# Minibinder design against a bacterial pyrophosphatase

The target is a bacterial pyrophosphatase.

Target sequence: MTTRYRGVLFDLDGTLVDSLDLILSSYRHTMRKHLGRVPPDEEWMHTMGRPLRVQLESFADSPEQLEAMFQTYIQHNQAHHDRLIRLFPGMREVLSTLHRAGYRLGVVTSKIRDNALRELRTSGLEGMFDGLVSANDVERPKPDAEPVERALRSLDLPAADVLLVGDSLYDLQAGRAAGVHTAAALWGPSDHDRLAAGEPDYWLRDIDELLELLCVEPEEGRG

Starting binder sequence: MFKMKTLKEVEKFEKFLKKNLPEYYEYLKPEFDKVKKALKEGSKDAKKLIDKFKKVIFELFDYSL

In silico complex, binder last:
Amino acid sequence: MTTRYRGVLFDLDGTLVDSLDLILSSYRHTMRKHLGRVPPDEEWMHTMGRPLRVQLESFADSPEQLEAMFQTYIQHNQAHHDRLIRLFPGMREVLSTLHRAGYRLGVVTSKIRDNALRELRTSGLEGMFDGLVSANDVERPKPDAEPVERALRSLDLPAADVLLVGDSLYDLQAGRAAGVHTAAALWGPSDHDRLAAGEPDYWLRDIDELLELLCVEPEEGRG
Amino acid sequence: MFKMKTLKEVEKFEKFLKKNLPEYYEYLKPEFDKVKKALKEGSKDAKKLIDKFKKVIFELFDYSL
Repeated sequence: MTTRYRGVLFDLDGTLVDSLDLILSSYRHTMRKHLGRVPPDEEWMHTMGRPLRVQLESFADSPEQLEAMFQTYIQHNQAHHDRLIRLFPGMREVLSTLHRAGYRLGVVTSKIRDNALRELRTSGLEGMFDGLVSANDVERPKPDAEPVERALRSLDLPAADVLLVGDSLYDLQAGRAAGVHTAAALWGPSDHDRLAAGEPDYWLRDIDELLELLCVEPEEGRG
Repeated sequence: MFKMKTLKEVEKFEKFLKKNLPEYYEYLKPEFDKVKKALKEGSKDAKKLIDKFKKVIFELFDYSL
């Protein structure tokens, strides 16, 4: 039995790309430089999903130190980006399988276009997607429907034929607002309770479950 | 985010953020106040302030996960 879906939309960070090592490296470097010590990683991880400047406010003693921390973080993050980001396990194989099966694939991200393109290139996904919607393309970001609606136009598919896979409440809300069925990516940084608030239509423990959901057989030779 | 040229457009985006992304809004509120004041007064600096504000907004979204 074939699935109803003909297209899949993905968030980038936390869904396709695992940037946790880069984030923690940037955090530790920043804290070591400005505080002379590194608080346990859990203090940073607890605040993930918030804007970087908001996360840093809890650690800075002044607006001047906050700005210095921000610049230290950004410089380290940019310098080590290509070395420390990677795809989540199995992602390239699943995307290739879906592409060969005739699915239309798109990315919907809150990153600016240049940074999104860098992540895709570094991760070896250049040319894999039929559409990319970045912060540059929209007037209202996720959780508004607009990014997903623009992505539907890029794929030339109706909302009913598309599944959105995302790792954040904002992804799930944006998909729902656009009338697109949603799948929560449990391998990302958001906990189950936060994702449940988005009322996803499906839950995925790993990306291979997407192939099962879509009734697509894995490629021969996958480990 | 590209349609912040007039006071009405700025206020519309501010309302959107306040409702849907309150942590982003709380961080950006001082900049919204500066931009709205400049537009209300017809300041020649309004366009420059809006351009700087857009850069802050993009940066804020780029570095959140």

All structures and binding outcomes here come from computation, not measurement.

## 1. Positions 21 and 61

The starting binder is the first template, the design to beat. This mutant changes L to V at position 21 and F to L at position 61. Loop residue L21 rests against target P143 and Y170, while F61, in helix 3, meets target S110 and P141.

The predicted affinity conferred by the pair roughly equals that of the template, which stays. V21 keeps the same partners. L61 lets go of target P141, but binder F13 now touches it, which may compensate.

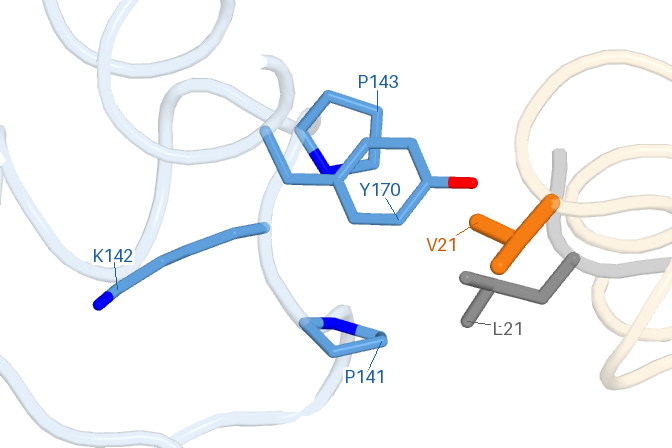
L to V at position 21 near target P143 and Y170, with the old side chain gray, the new one orange and target residues blue. Only one of the repeated predictions is pictured each time, with dashes for its possible hydrogen bonds; only those that persist from model to model count as bonds in the text.

## 2. Position 59

The substitution is E to R at position 59, in helix 3. E59 forms a salt bridge with target R53 and lies against target F70.

The binder bearing R59 is predicted to stick about as well as the template, and is not adopted. The arginine only grazes target Q71 and I74. Since reversing the charge costs so little, the original salt bridge is probably dispensable.

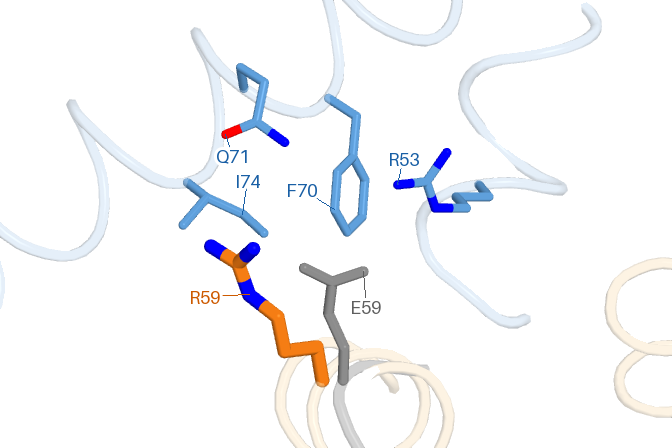
E to R at position 59, with target R53, F70, Q71 and I74.

## 3. Position 21

This mutant changes L to Q at position 21, where the leucine contacts target P143 and Y170.

Our model estimates that the substitution diminishes binding, so the template stands. Q21 retains those neighbors and adds a hydrogen bond to the backbone of target K142. That bond may not repay the cost of pulling an amide out of water and setting it against proline and tyrosine rings.

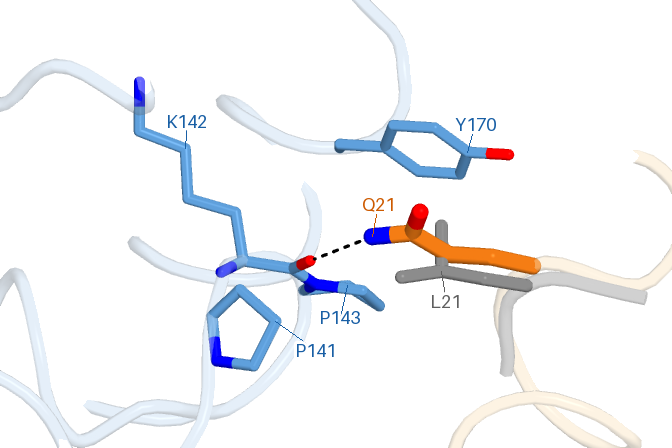
L to Q at position 21 beside target K142, P143 and Y170.

## 4. Positions 23 and 59

The substitutions are E to G at position 23 and E to W at position 59. E23, in helix 2, makes a salt bridge with target R50, and E59 makes one with target R53.

The predicted interaction with the target suffers badly, and the mutant is dropped. It cannot be placed reliably, so its contacts are unknown. Glycine removes a charge and may loosen the helix, while tryptophan may be too bulky, but their effects cannot be separated.

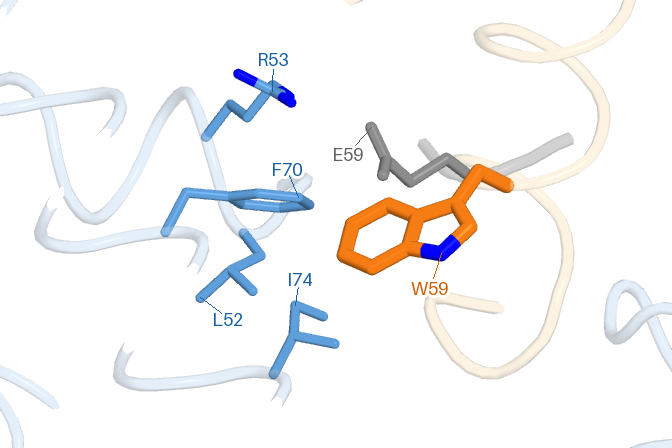
E to W at position 59, laid onto the template's pose near target L52, R53, F70 and I74.

## 5. Position 62

This mutant changes D to V at position 62, in helix 3. D62 hydrogen-bonds with target N115 and the backbone of target I112, and its own backbone bonds to target K111.

I'd call this substitution a loser for predicted binding, and the template remains. The model finds no trustworthy placement for the mutant. Valine's side chain cannot form hydrogen bonds, so it plausibly leaves this polar patch unsatisfied.

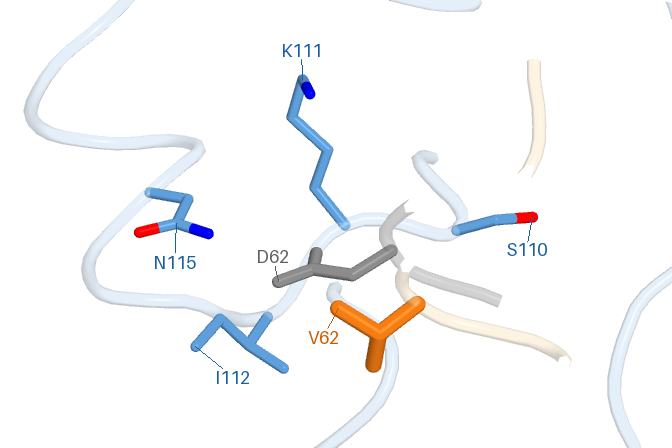
D to V at position 62, with target K111, I112 and N115.

## 6. Position 2

The substitution is F to I at position 2, in the N-terminal loop. F2 only brushes target V138.

What is modeled here appears to enhance binding, and the mutant becomes the template. I2 makes glancing contact with target V138 and E139, too little to explain the gain.

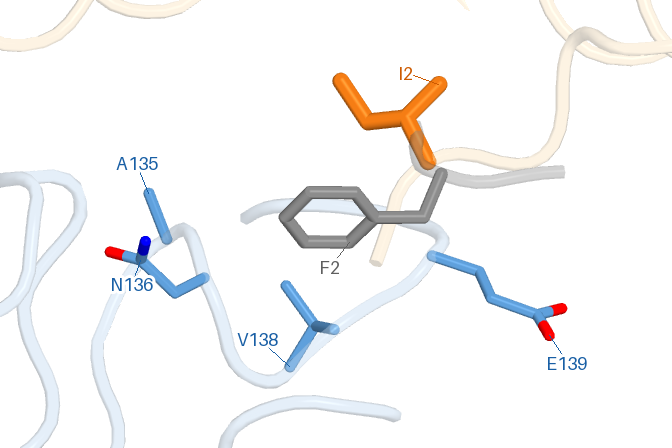
F to I at position 2 near target V138 and E139.

## 7. Positions 20, 59 and 60

This mutant changes N to G at position 20, E to R at position 59 and L to I at position 60. N20, in helix 1, touches target P143. E59 engages target R53 and F70, and L60 lies against target P51 and R53.

The computed affinity conferred by this set trails that of the template, so it is discarded. G20 scarcely reaches the target, R59 leans on target I74, and I60 has no stable partner. Binder Y63 also loses target L52. Because R59 alone was tolerated, lost packing at positions 20 and 60 is the likelier cause.

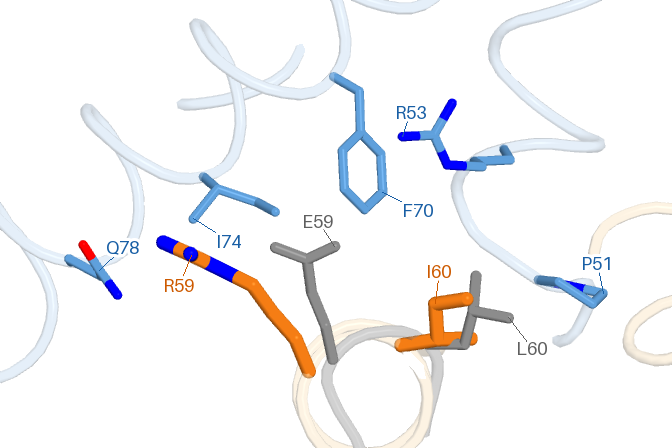
E to R at position 59 and L to I at position 60, with target P51, R53, F70 and I74.

## 8. Positions 11, 24 and 60

The substitutions are E to K at position 11, Y to H at position 24 and L to M at position 60. E11 has no lasting target contact, Y24 sits against target P51, and L60 meets target P51 and R53.

The binder bearing these changes is expected to stick about as well as the template, which is kept. K11 stays off the interface, while H24 and M60 both touch target P51. Preserved coverage of that proline may explain the tolerance.

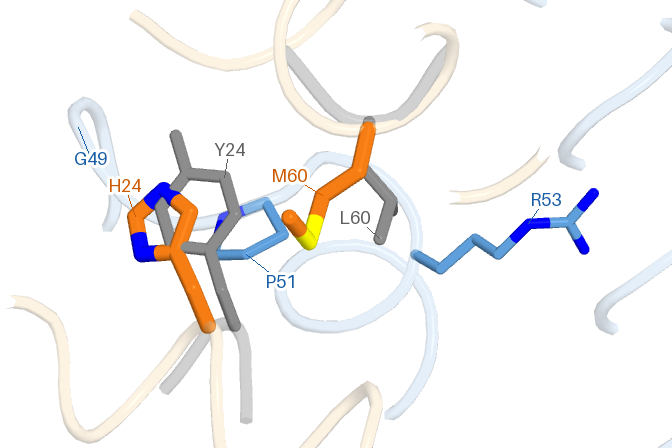
L to M at position 60 and Y to H at position 24, around target P51 and R53.

## 9. Positions 1 and 61

This mutant changes M to G at position 1 and F to L at position 61. M1 rests against target N136 and forms backbone hydrogen bonds with it and target V138. F61 contacts target S110 and P141.

Our model estimates that the pair boosts binding, making this the new template. G1 keeps only the backbone bond to target N136, and L61 settles against target P141. The thinner contacts do not explain the improvement, and neither substitution is tested alone.

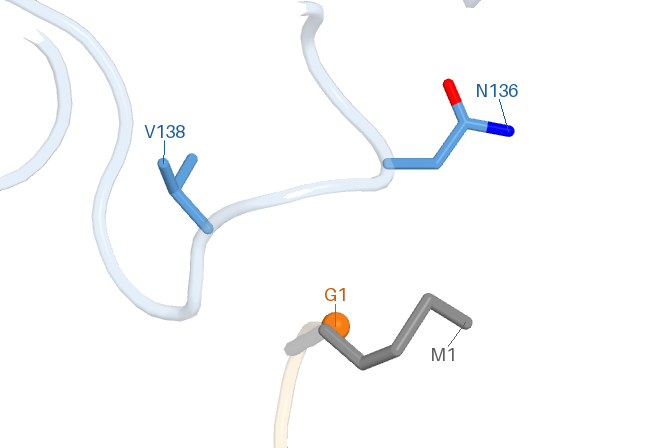
M to G at position 1 beside target N136 and V138.

## 10. Positions 24 and 26

The substitutions are Y to E at position 24 and E to K at position 26, both in helix 2. Y24 touches target P51, while E26 has no consistent partner.

The modeled interaction is essentially unaffected, and the template stays. E24 still meets target P51 and hydrogen-bonds to target Y170, and K26 forms a salt bridge with target E57. However, binder Y27 and E59 lose their polar links to target R53, so gains and losses may cancel.

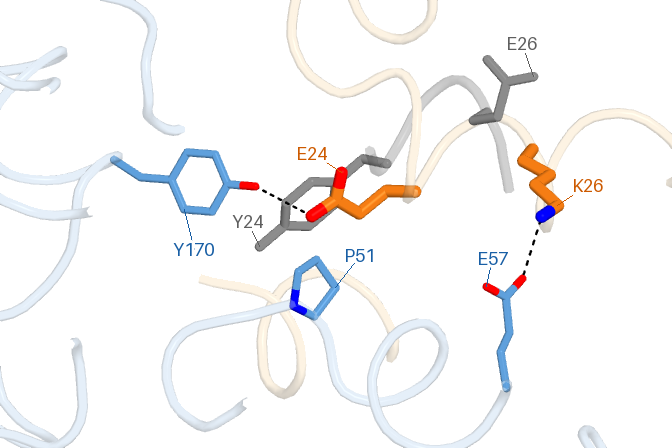
Y to E at position 24 and E to K at position 26, with target P51, E57 and Y170.

## 11. Positions 16 and 20

This mutant changes F to M at position 16 and N to Y at position 20, both in helix 1. F16 spreads across target R140, P141 and D144, and N20 contacts target P143.

I'd call the pair a heavy loser for predicted binding, and it is not retained. M16 reaches only target P141, Y20 stays on target P143, and binder K3 loses a salt bridge with target E139. Flexible methionine may cover this loop poorly compared with a flat ring, though the larger tyrosine could share the blame.

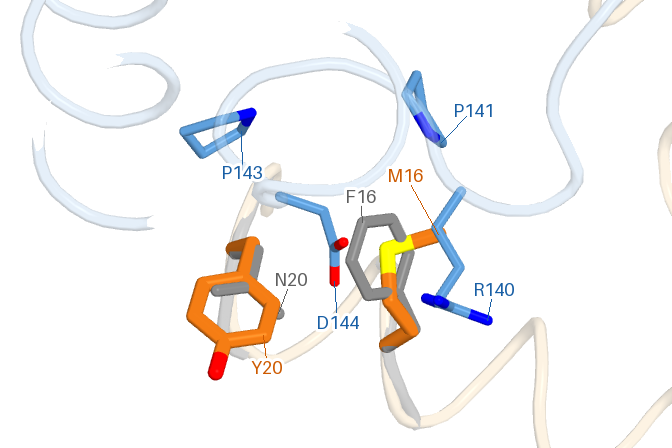
F to M at position 16 and N to Y at position 20, along target R140, P141, P143 and D144.

## 12. Positions 17, 26 and 60

The substitutions are L to M at position 17, E to K at position 26 and L to E at position 60. L17 and E26 make no steady contact with the target, and L60 lies against target R53.

The modeled combination appears to enhance binding and becomes the template. M17 remains off the interface, and K26 again pairs with target E57. E60 touches target F70 and takes over the salt bridge to target R53 from binder E59. Binder E23 also gains a bridge to target R194. Better charge matching is a plausible reason, though no single substitution can be credited.

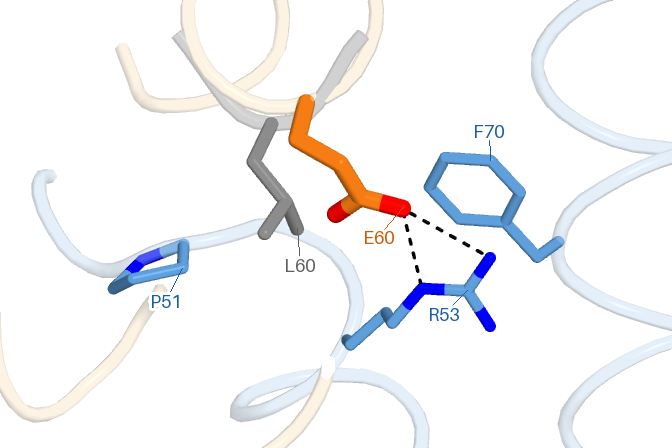
L to E at position 60, with target P51, R53 and F70.

## 13. Positions 21, 23 and 24

This mutant changes L to Y at position 21, E to Q at position 23 and Y to H at position 24. L21 meets target P143 and Y170, E23 bridges target R50 and R194, and Y24 contacts target P51 and Y170.

The predicted affinity conferred by these substitutions trails that of the template, which stands. Q23 loses the salt bridges and H24 loses target Y170. Y21 hydrogen-bonds to the backbone of target K142, as Q21 did in another unfavorable mutant. Removing the charge between the arginines probably contributes, as may the polar group at position 21.

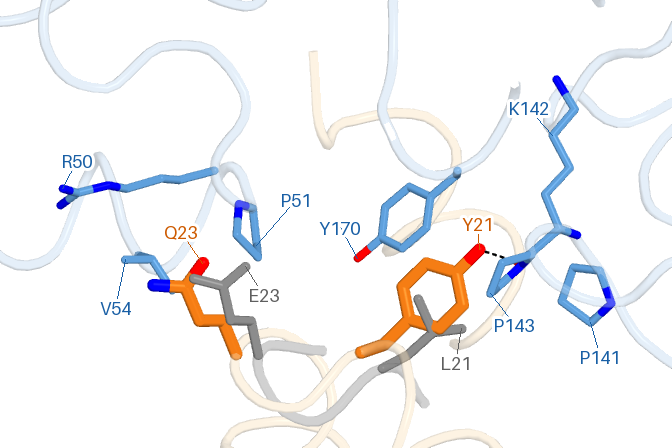
L to Y at position 21 and E to Q at position 23, near target R50, P51, K142, P143 and Y170.

## 14. Positions 58 and 62

The substitutions are F to Y at position 58 and D to Q at position 62, both in helix 3. F58 lies against target I112, A135 and N136. In this template, D62 forms a salt bridge with target K111 but sits close to the negatively charged target D13.

The binder bearing both is predicted to stick better and becomes the template. Y58 keeps the same neighbors. Q62 gives up the salt bridge but hydrogen-bonds to target N115 and the backbone of target I112. A neutral amide likely avoids the repulsion while supplying bonds that valine could not, although Y58 may also contribute.

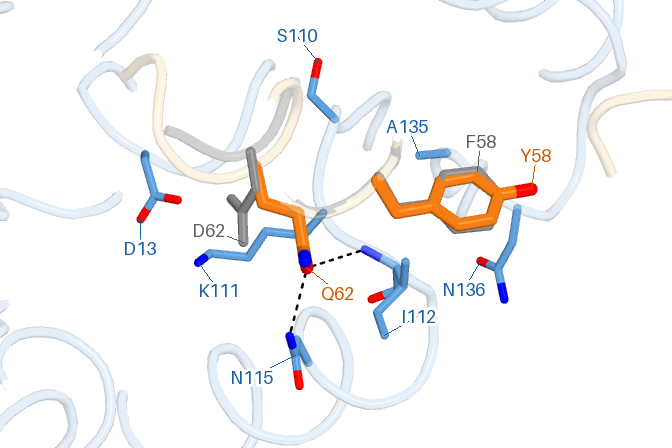
D to Q at position 62 and F to Y at position 58, with target D13, K111, I112, N115, A135 and N136.

## 15. Position 8

This mutant changes K to E at position 8, in helix 1. K8 has no persistent target contact.

Our model estimates that binding hardly changes, so the template is kept. E8 also stays clear of the target, which probably explains why the charge reversal matters so little.

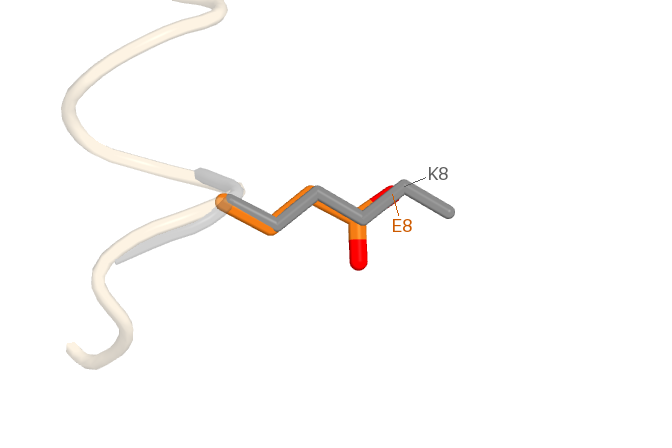
K to E at position 8, with no target residue close enough to draw.

## The best design

Mutant 14 is the best design, with far better predicted binding than the start and a confidently modeled interface. It carries G1, I2, M17, K26, Y58, E60, L61 and Q62.

Final binder sequence: GIKMKTLKEVEKFEKFMKKNLPEYYKYLKPEFDKVKKALKEGSKDAKKLIDKFKKVIYEELQYSL

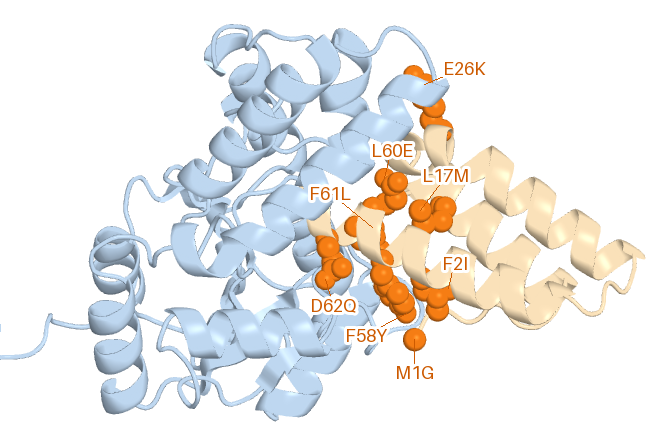
The final complex, with the target pale blue, the binder pale orange and side chains that differ from the start as orange spheres.

## What the predictions favor

The predictions favor nonpolar cover for the target loop from R140 to D144 and nearby Y170: an aromatic ring at binder position 16, an aliphatic residue at 21, and leucine at 61. Binder Y58 covers target I112 and A135, while binder Y27 and Y63 line the target surface around L52, V54 and I74. Those last two are never varied, so their importance is inferred from contacts alone.

The favored charges are an acid at binder position 23 for target R50 and R194, an acid at 60 for target R53, and lysine at 26 for target E57. Position 62 appears to suit a neutral hydrogen-bonding side chain. Much of this evidence comes from combined substitutions. Positions 8, 11 and 59 tolerate charge reversal.

The predictions argue against polar groups at position 21 and valine at 62. More tentatively, they disfavor losing the ring at 16, removing the charge at 23, or replacing N20 with glycine or tyrosine.